Designing a minibinder against a bacterial copper-binding protein

A methionine lies on a strand of the copper(I)-binding protein from Nitrospirillum amazonense, offering a flexible, greasy side chain tipped with a sulfur and a methyl group. It shares the site with other methionines and histidines, bordered by proline-rich loops. This protein is our target, and the binder is a 66-residue minibinder.

Target sequence: MIKRSMIMVAPLWLALAGTCWAQQAPAPTVTVTDAWSRPVPNTHIPGVVYMTVTATGDNRLTGISTPVAAHAGLHQSQGSDGVMTMRAVDGIDLPAGQPVKLGPAGYHVMLMGLTQPLVVGKTFPLTLDLAKDGPVTVTVTVRPMGTGSPPEHDHHQH

Starting binder: SAEALVEALERGDIALARRFKLEYPAFAFDGGNNLQPEGDFRDPESVRRFFRKNREDILEYLRAQQ

Here is the predicted structure of the unmutated complex.
Amino acid sequence: MIKRSMIMVAPLWLALAGTCWAQQAPAPTVTVTDAWSRPVPNTHIPGVVYMTVTATGDNRLTGISTPVAAHAGLHQSQGSDGVMTMRAVDGIDLPAGQPVKLGPAGYHVMLMGLTQPLVVGKTFPLTLDLAKDGPVTVTVTVRPMGTGSPPEHDHHQH
Amino acid sequence: SAEALVEALERGDIALARRFKLEYPAFAFDGGNNLQPEGDFRDPESVRRFFRKNREDILEYLRAQQ
């Protein structure tokens, strides 16, 4: 019957819909791995968060926030000839595809004015502000030192 | 032990204090009362003042890491 001619146009429209789907590829993002924090037994000792951040395109970590701290910030430890300083920084560059480790030496996240102790086995959210993307929220695990790390942790010897 | 470490630090051992700062950033940051003037540990008295002032917090923190 006459309605078969109308149906031929629909397949072309489906092809265009498939093309539109392909145009909505995800924007560049970051991947955060091994996000963890040391235990903190009270609220007046600062928290410290470690993680590895990898951006798919060149980006910059510009801020940190979490509901478990009044303030969170990016800091860099610098040592010269046995004198160590730690200073707040306004951002950390994330070169495309390069894992950037935030650890005890170098960059790390500091949590000031904790609202509660950080207890082993608990988790809390941490939001990363990025220069080129919307914020990214990750889960931080509070764990004892050495969990999930290589066995060269030697600070418990002696 | 945590006590033995803190006792050594309280005697003003500059090199040990600087290693402690590297290991424990919670006591090395510039945004609190922990390390502003004493944080560079340039002399034994600055080390003694810091670790005596913060003894209870440092002991409690170190025990929580075990």
């Amino acid at each position: 019957m006459i309605k078969r001619s109308m149906i031929m146009v629909a397949p072309l429209w489906l092809a265009l819909a498939g093309t539109c789907w392909a145009q909505q590829a995800p924007a560049p993002t970051v991947t955060v791995t091994d996000a963890w924090s040391r235990p903190v037994p009270n609220t007046h000792i600062p928290g410290v968060v470690y993680m590895t951040v990898t951006a798919t395109g060149d980006n910059r970590l510009t801020g940190i926030s979490t509901p478990v701290a009044a303030h969170a910030g990016l800091h860099q430890s610098q040592g010269s000839d046995g004198v160590m300083t730690m200073r707040a920084v306004d951002g950390i560059d994330l070169p495309a595809g390069q894992p950037v480790k935030l650890g005890p030496a170098g960059y790390h996240v500091m949590l000031m004015g904790l609202t509660q102790p950080l207890v082993v086995g608990k988790t809390f959210p941490l939001t990363l502000d990025l220069a080129k993307d919307g914020p990214v929220t990750v889960t931080v695990t509070v764990r004892p030192m050495g969990t999930g790390s290589p066995p060269e942790h030697d600070h418990h010897q002696h | 032990s945590a006590e033995a470490l803190v006792e050594a630090l309280e005697r003003g051992d500059i090199a040990l204090a600087r290693r402690f700062k590297l290991e424990y950033p919670a006591f090395a940051f510039d945004g609190g009362n922990n390390l502003q003037p004493e944080g560079d540990f340039r002399d034994p008295e600055s080390v003694r003042r810091f670790f005596r002032k913060n003894r209870e917090d440092i002991l409690e923190y170190l025990r929580a890491q075990q």

That methionine is the target's M86. At the start, the binder's second helix lies against target M84 and R38, the loop after it covers target M86, M110 and their neighbours, and the third helix follows the target loop from P39 to I45. All structures and binding outcomes here come from computer prediction, and none has been measured. Each variant is made from the best design so far and compared with it, and mutations always refer to the binder.

Does K21L carry any binding penalty? Binder K21, in the second helix, only grazes target M84.

Result: None; it brings a predicted gain, and this variant becomes the best design so far. L21 now rests against target M84. Leucine's uncharged, branched side chain is probably a better partner for methionine than lysine, whose charged tip prefers water.

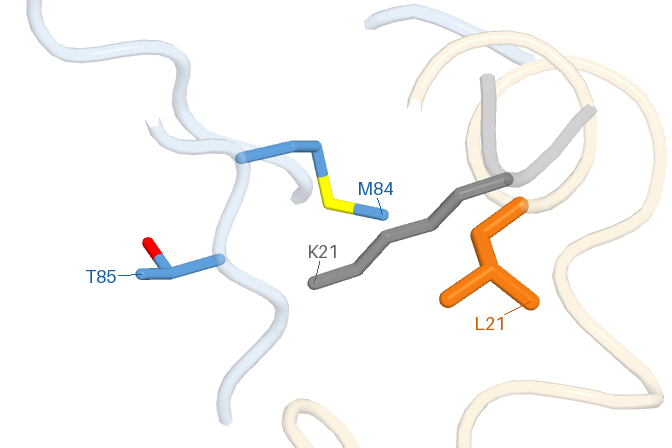
K21L beside target M84 and T85, with the old side chain in gray, the new one in orange and target residues in blue. The close-ups each come from a single predicted structure, whose polar contacts are dashed; the text follows the consensus of the predictions, so the two can differ.

What is the call on A26I: keep, cut or indifferent? A26 sits in the binder's loop, lightly touching target I45, P46, V48 and M110.

Result: Cut; predicted binding is much worse. I26 presses against target P46, V48 and M110, but the neighbouring binder P25 loses its contact with target V48. There seems to be little room here, so a larger residue may make its own contacts by displacing the loop.

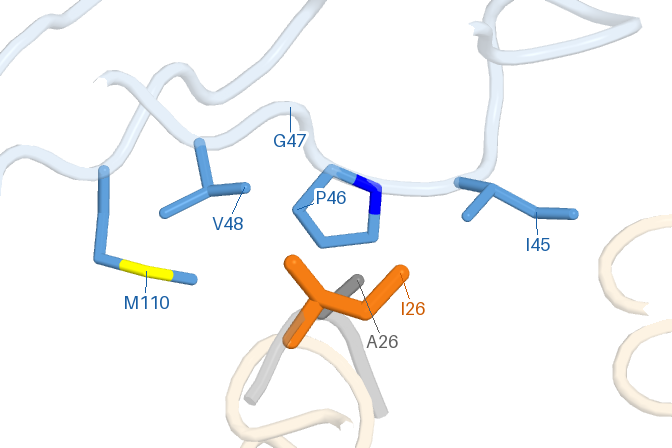
A26I among target I45, P46, V48 and M110.

Can A26K be regarded as beneficial? The same small alanine, near target P46 and V48, now becomes long and positively charged.

Result: No, it is predicted to be highly detrimental. K26 contacts both of those residues and hydrogen-bonds to the P46 backbone. However, binder P25 comes away from target V48 and H108, and binder E23 loses its salt bridge to target R38. Since isoleucine and lysine differ so much in chemistry, size is the likely shared problem.

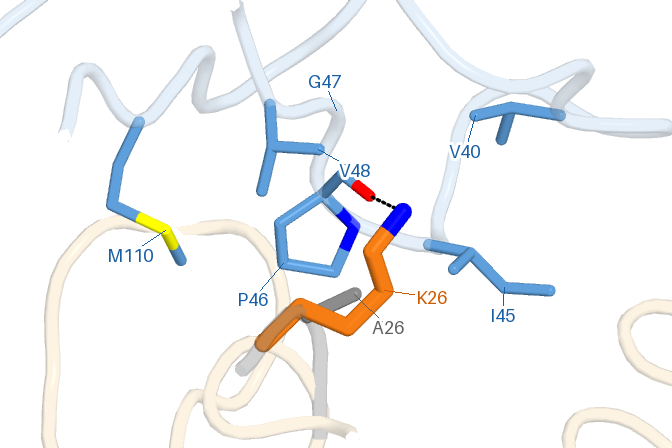
A26K with target I45, P46, V48 and M110.

Is R18F/F27H/F29Q/L35E a neutral change for binding? R18, in the binder's second helix, hydrogen-bonds to the backbone of target G82. In the binder's loop, F27 lies on target I45, F29 meets target H75, M86 and M110, and L35 brushes target M86 and R87.

Result: No, predicted binding falls sharply, and the binder cannot be placed reliably on the target. Making both phenylalanines polar plausibly weakens the hydrophobic contact, although the effects of the four mutations cannot be separated.

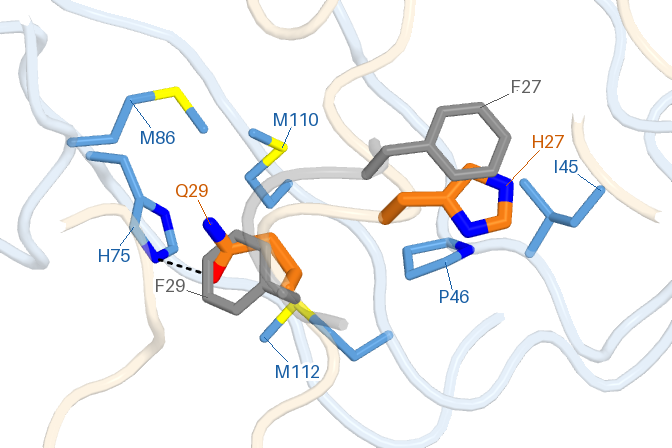
F29Q and F27H with target I45, H75, M86 and M110.

How does binding shift, if at all, with L22P/Y24D/A28Q/Y61P? From the binder's helices, L22 touches target M84 and Y61 touches target I45. From its loop, Y24 meets target R38 and M145, and A28 meets target M86.

Result: It shifts far downward in the prediction, leaving no trustworthy arrangement of the complex. Proline lacks the backbone hydrogen that a helix uses for bonding, so damage to both helices is one possible cause, alongside the loss of nonpolar contacts.

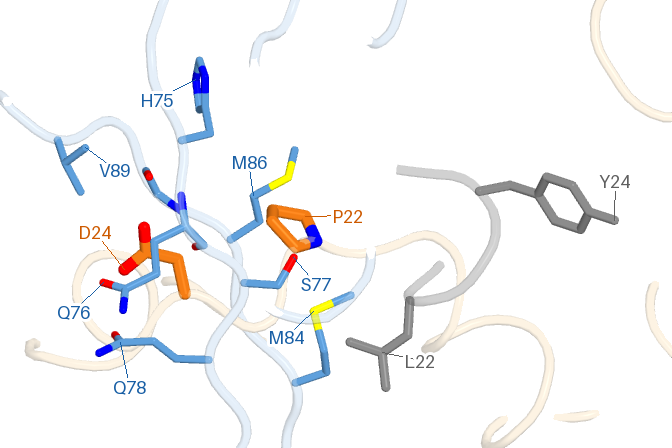
L22P and Y24D, overlaid on the earlier design's pose, with target H75, S77, M84 and M86.

Is there a binding penalty from L22G/P25A/A26D/A64G? Binder L22 rests on target M84, binder P25 on target V48 and H108, and binder A64, in the third helix, on target P41. Binder A26 skims the patch around target P46.

Result: Yes, a heavy predicted penalty, and the binder's position becomes uncertain. Three mutations trim away packing surface, while the fourth puts a charge beside nonpolar residues. Any of these could contribute, as could glycine's tendency to loosen helices.

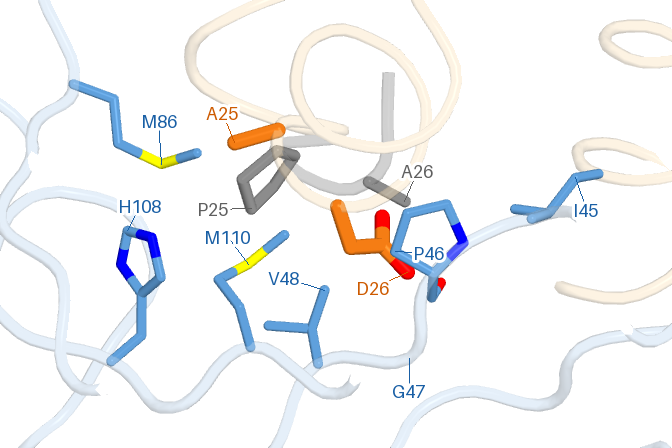
P25A and A26D, overlaid on the earlier design's pose, with target P46, V48, H108 and M110.

Keep, cut or indifferent: where does L35D fall? L35, in the binder's loop, makes only glancing contact with target M86 and R87.

Result: Cut; modelled binding worsens. D35 just brushes target R87, forms no salt bridge with it and no longer reaches target M86. Such faint contacts do not fully explain the drop, but an acid placed near an arginine evidently need not pair with it.

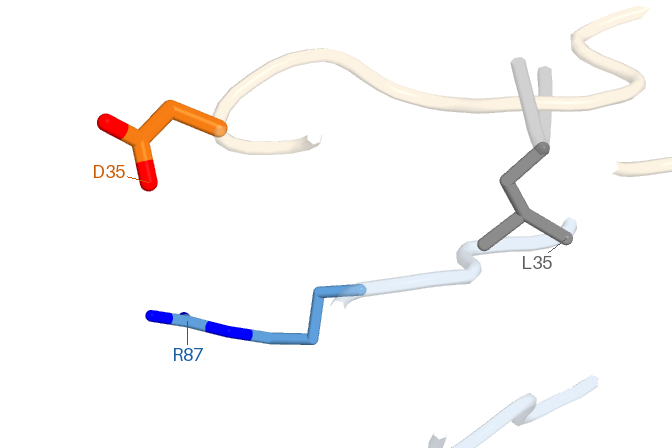
L35D beside target R87, with the old binder overlaid on the new pose.

Does Q65M count as beneficial for engaging the target? Q65, at the end of the binder's third helix, lies against target R38 and M145 and hydrogen-bonds to the backbone of target P39. Its own backbone also bonds to that of M145.

Result: No, it is predicted to be inconsequential, and Q65 stays. M65 gives up the hydrogen bonds but nestles against target R38 and P39, while binder R18 picks up target M84. Packing by a similarly slender side chain may make up for the lost bonds.

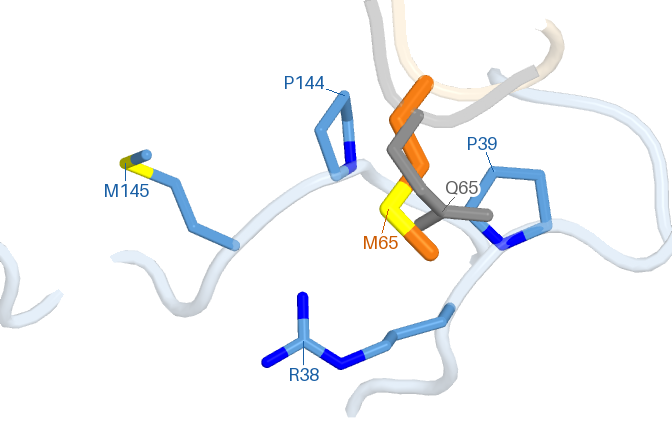
Q65M with target R38, P39, P144 and M145.

As far as binding goes, is F27K neutral? The ring of F27, in the binder's loop, sits against target I45.

Result: No, it is computed to be very harmful, with no dependable binding geometry. This mutation is tested alone, so the loss traces to position 27. Isoleucine offers nothing to satisfy a charge, and probably needs a broad nonpolar surface against it.

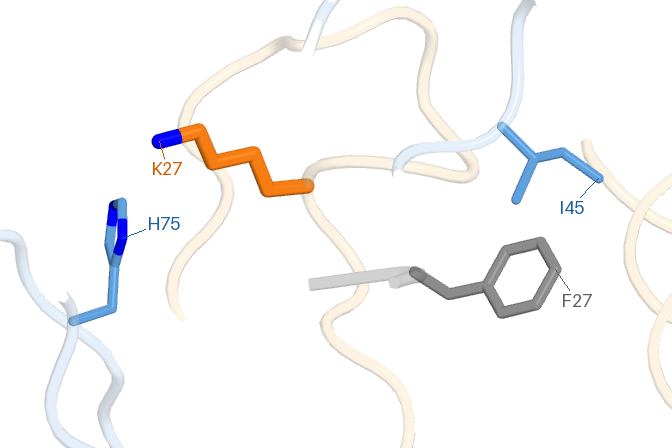
F27K, overlaid on the earlier design's pose, with target I45 and H75.

Which way, if any, does Y24K move binding? Y24, at the start of the binder's loop, leans on target R38 and M145.

Result: Predicted binding moves steeply downward. K24 finds no lasting contact, and the salt bridge from binder E23 to target R38 disappears, although binder R18 gains target V83. An aromatic ring can lie comfortably along an arginine, whereas lysine likely repels it.

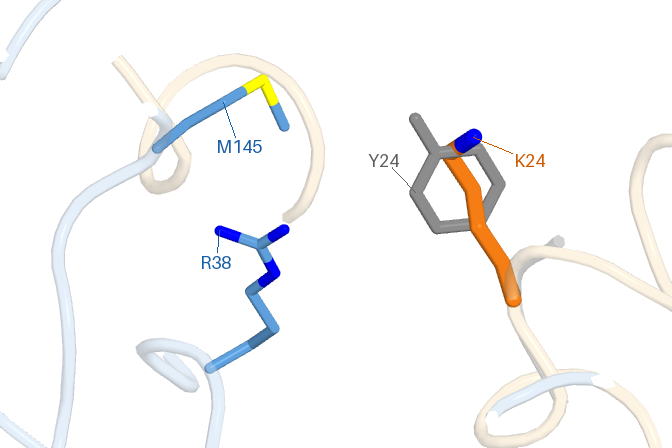
Y24K beside target R38 and M145.

Does L22Q/E23F/F27D/L35Y cost any binding? Binder L22 and F27 cover target M84 and I45 respectively, binder E23 pairs with target R38, and binder L35 grazes target M86 and R87.

Result: Yes, the predicted cost is large, and no clear docking emerges. The variant removes the acid of a salt bridge and makes hydrophobic positions polar. The earlier F27K result makes F27D a suspect, but it is not isolated here.

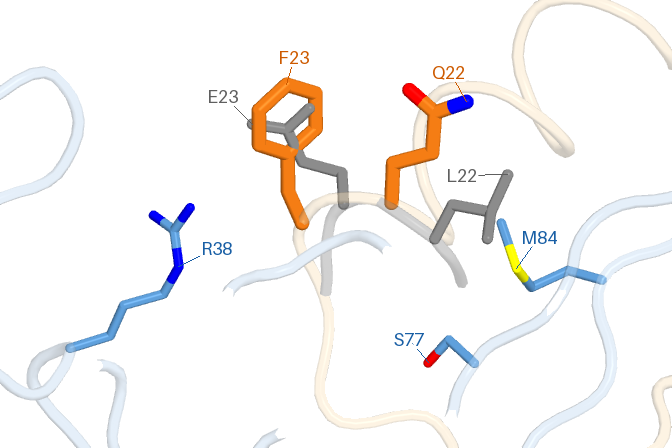
E23F and L22Q with target R38, S77 and M84.

Is Y61G one to keep, cut or shrug at? Y61 reaches from the binder's third helix to target I45.

Result: Cut; expected binding is far worse, and the complex is too uncertain to read contacts from. Glycine removes the whole side chain and makes the backbone more flexible, so the cause could be lost cover for target I45, a less stable helix, or both.

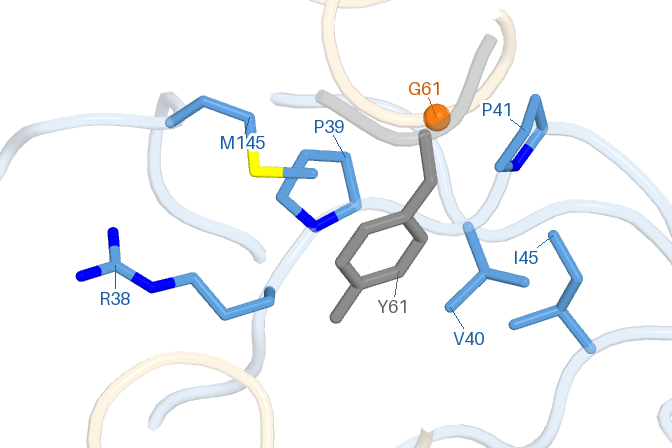
Y61G with target R38, P39, P41 and I45.

Can E60N be called beneficial? E60, in the binder's third helix, rests on target P41 and hydrogen-bonds to target N42.

Result: No, predicted binding is about the same, so E60 remains. N60 loses the hydrogen bond and only skims target P41. Elsewhere, binder L21 gains target M86 and binder L22 gains target S77, while binder R18 and F29 lose their packing against target G82 and M86 respectively. Either these changes balance out or E60 contributes little.

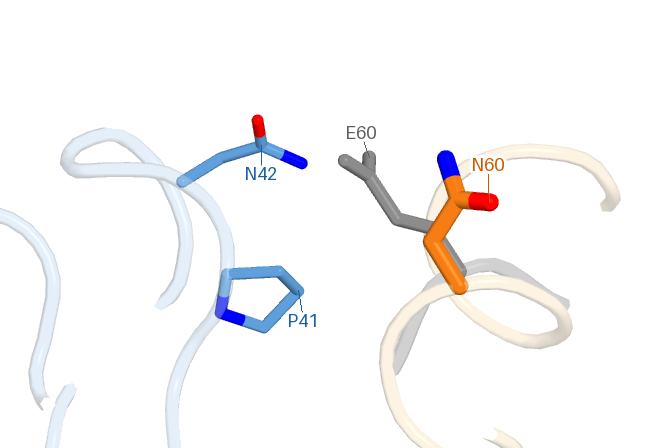
E60N beside target P41 and N42.

Is F29M a neutral swap? F29, in the binder's loop, lies across target H75, M86 and M110.

Result: Yes, it is neutral in the prediction and is not carried forward. M29 keeps target M86 and M110 and trades H75 for M112. Binder R18 also gains target M84, and binder N34 gains target M86. This patch appears to accept a sizeable hydrophobic side chain with or without a ring.

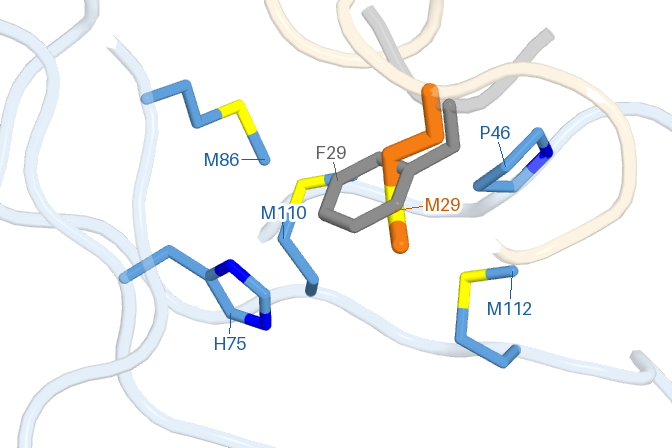
F29M among target H75, M86, M110 and M112.

What happens to binding, if anything, with Q65F? Binder Q65 touches target R38 and M145 and hydrogen-bonds to the backbones of target P39 and M145.

Result: Modelled binding drops a long way. F65 sits against target P39 and M145, without the hydrogen bonds or the R38 contact, and binder R18 gains target M84. Methionine sheds the same bonds harmlessly, so the rigid ring's bulk or the lost contact with target R38 is a likelier cause.

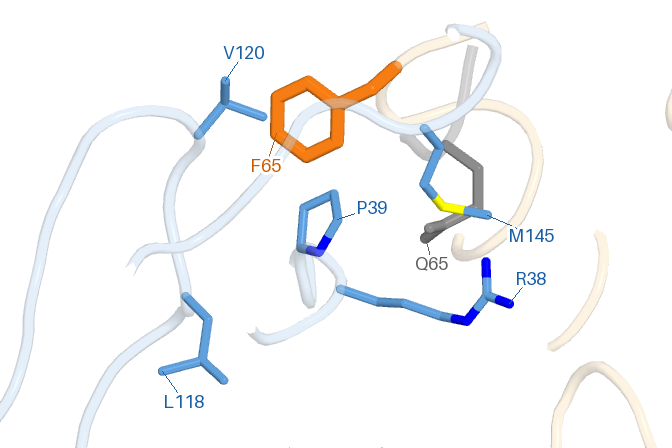
Q65F with target R38, P39, V120 and M145.

Any binding penalty from F29Y? This adds a hydroxyl to the binder ring that contacts target H75, M86 and M110.

Result: None is predicted, and no bonus either, so F29 stays. Y29 holds those contacts and adds target M112. Phenylalanine, methionine and tyrosine fare alike here, perhaps because each covers enough of the methionine patch.

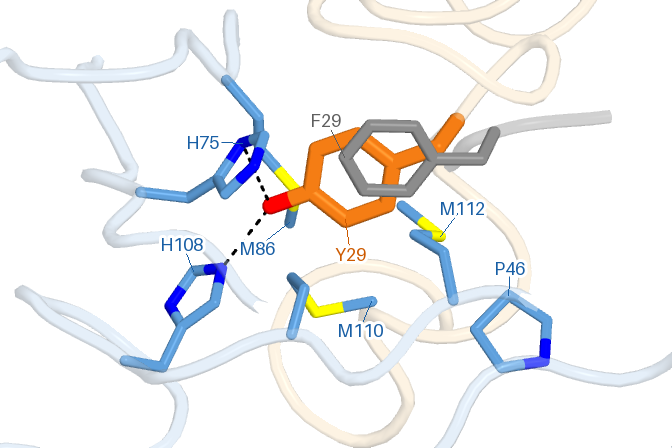
F29Y among target H75, M86, M110 and M112.

What is the verdict on A26G/Q36N/D57N/Q65A: keep, cut or indifferent? In the binder's loop, A26 lightly touches the patch around target P46, and Q36 grazes target M84. In its third helix, D57 hydrogen-bonds to target H44 and contacts target I45, while Q65 meets target R38, P39 and M145.

Result: Cut; computed binding is much poorer, with no convincing placement of the binder. A floppier loop and weaker contacts along the helix may add up, but no single mutation can be blamed.

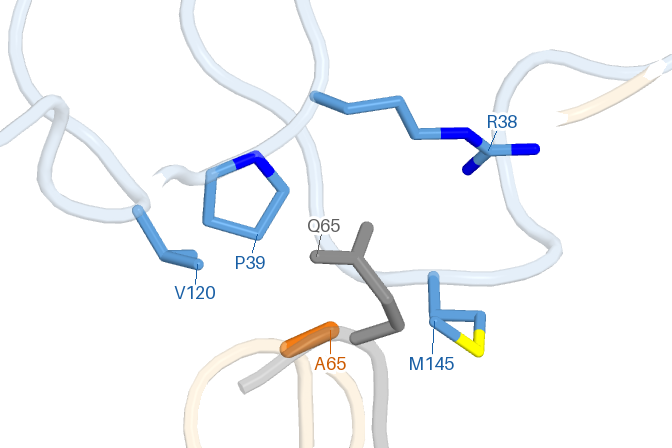
Q65A with target R38, P39, V120 and M145.

Can N34L/Q36N/R49E/F50H be regarded as beneficial? In the binder's loop, N34 has no consistent target contact and Q36 just brushes target M84. R49 and F50, in its third helix, have no stable partner on the target.

Result: Yes, predicted binding improves, and this becomes the best design so far. L34 settles against target M86 and R87, N36 grazes target T85, and E49 and H50 remain unengaged. Binder P25 gains target M110, binder A26 sits more firmly on target P46, and binder R18 moves its packing from target G82 to M84. Extra hydrophobic cover for M86 is a plausible explanation, but the credit belongs to the four mutations together.

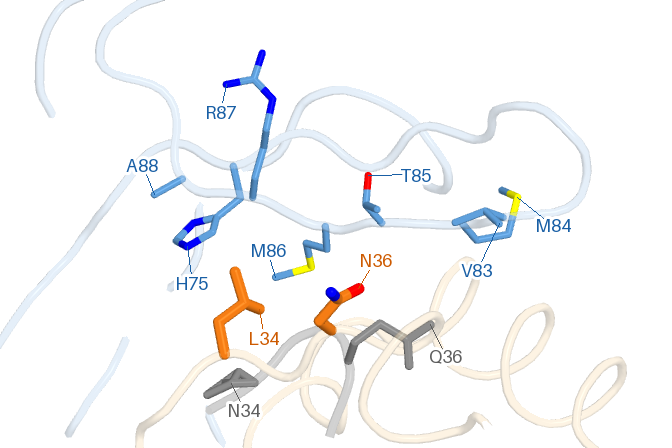
N34L and Q36N with target M84, T85, M86 and R87.

Is E23Q/Y24D/D57W/Y61P neutral for binding? Binder E23 forms a salt bridge and a backbone hydrogen bond with target R38, which binder Y24 and Y61 also touch. Binder D57 hydrogen-bonds to target N42 and H44, and joins Y61 against target I45.

Result: No, it is predicted to be severely detrimental, and the binding arrangement is unresolved. The variant replaces the partners of target R38, crowds a polar position with tryptophan and puts proline in a helix. Any of these might be responsible.

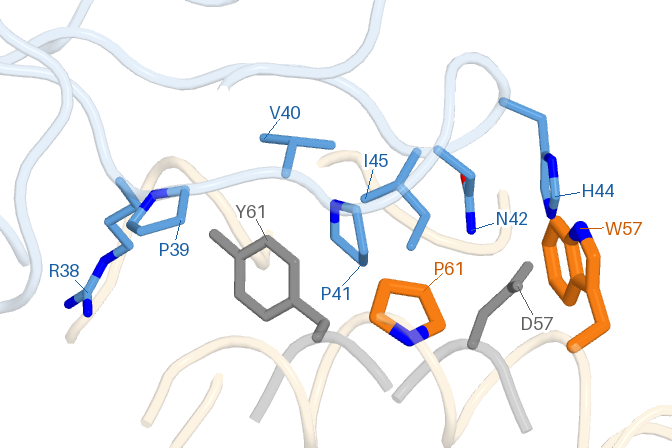
D57W and Y61P, overlaid on the earlier design's pose, with target R38, N42, H44 and I45.

The best design overall carries K21L/N34L/Q36N/R49E/F50H. It is predicted to bind far better than the starting design, with a confidently modelled interface.

Final binder: SAEALVEALERGDIALARRFLLEYPAFAFDGGNLLNPEGDFRDPESVREHFRKNREDILEYLRAQQ

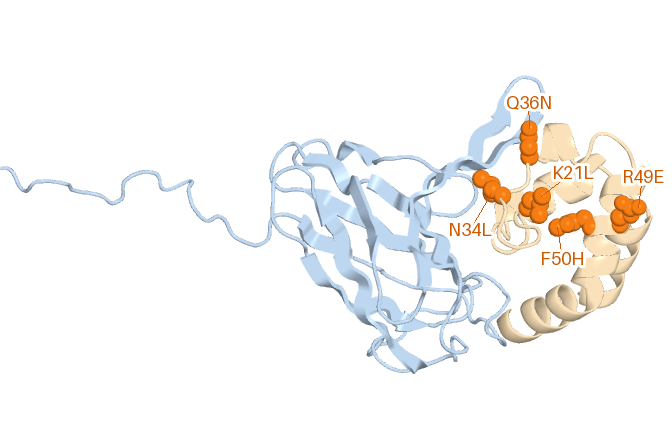
The whole final complex, with the target in pale blue, the binder in pale orange and side chains that differ from the start as orange spheres.

The predictions favor a binder that covers this target's methionines with nonpolar side chains. Binder L22 lies on target M84, while binder P25, A28, F29 and L34 gather around target M86. Leucine beats lysine at binder position 21, although its M84 contact does not persist in the final model, and L34 is supported only as part of a group. Position 29 accepts phenylalanine, tyrosine or methionine.

Along the target's loops, the predictions favor the aromatic binder residues Y24, F27 and Y61 against target R38 and I45. Binder E23 supplies a salt bridge to R38, and binder D57 hydrogen-bonds to target N42 and H44, though neither is tested alone. Binder position 60 tolerates asparagine, and position 65 suits a flexible glutamine or methionine.

The changes to avoid in the binder are bulk at 26, lysine at 24 or 27, aspartate at 35, glycine at 61, phenylalanine at 65 and probably proline within the helices. An added contact alone does not ensure better predicted binding, especially when it comes at the expense of the binder loop's close fit.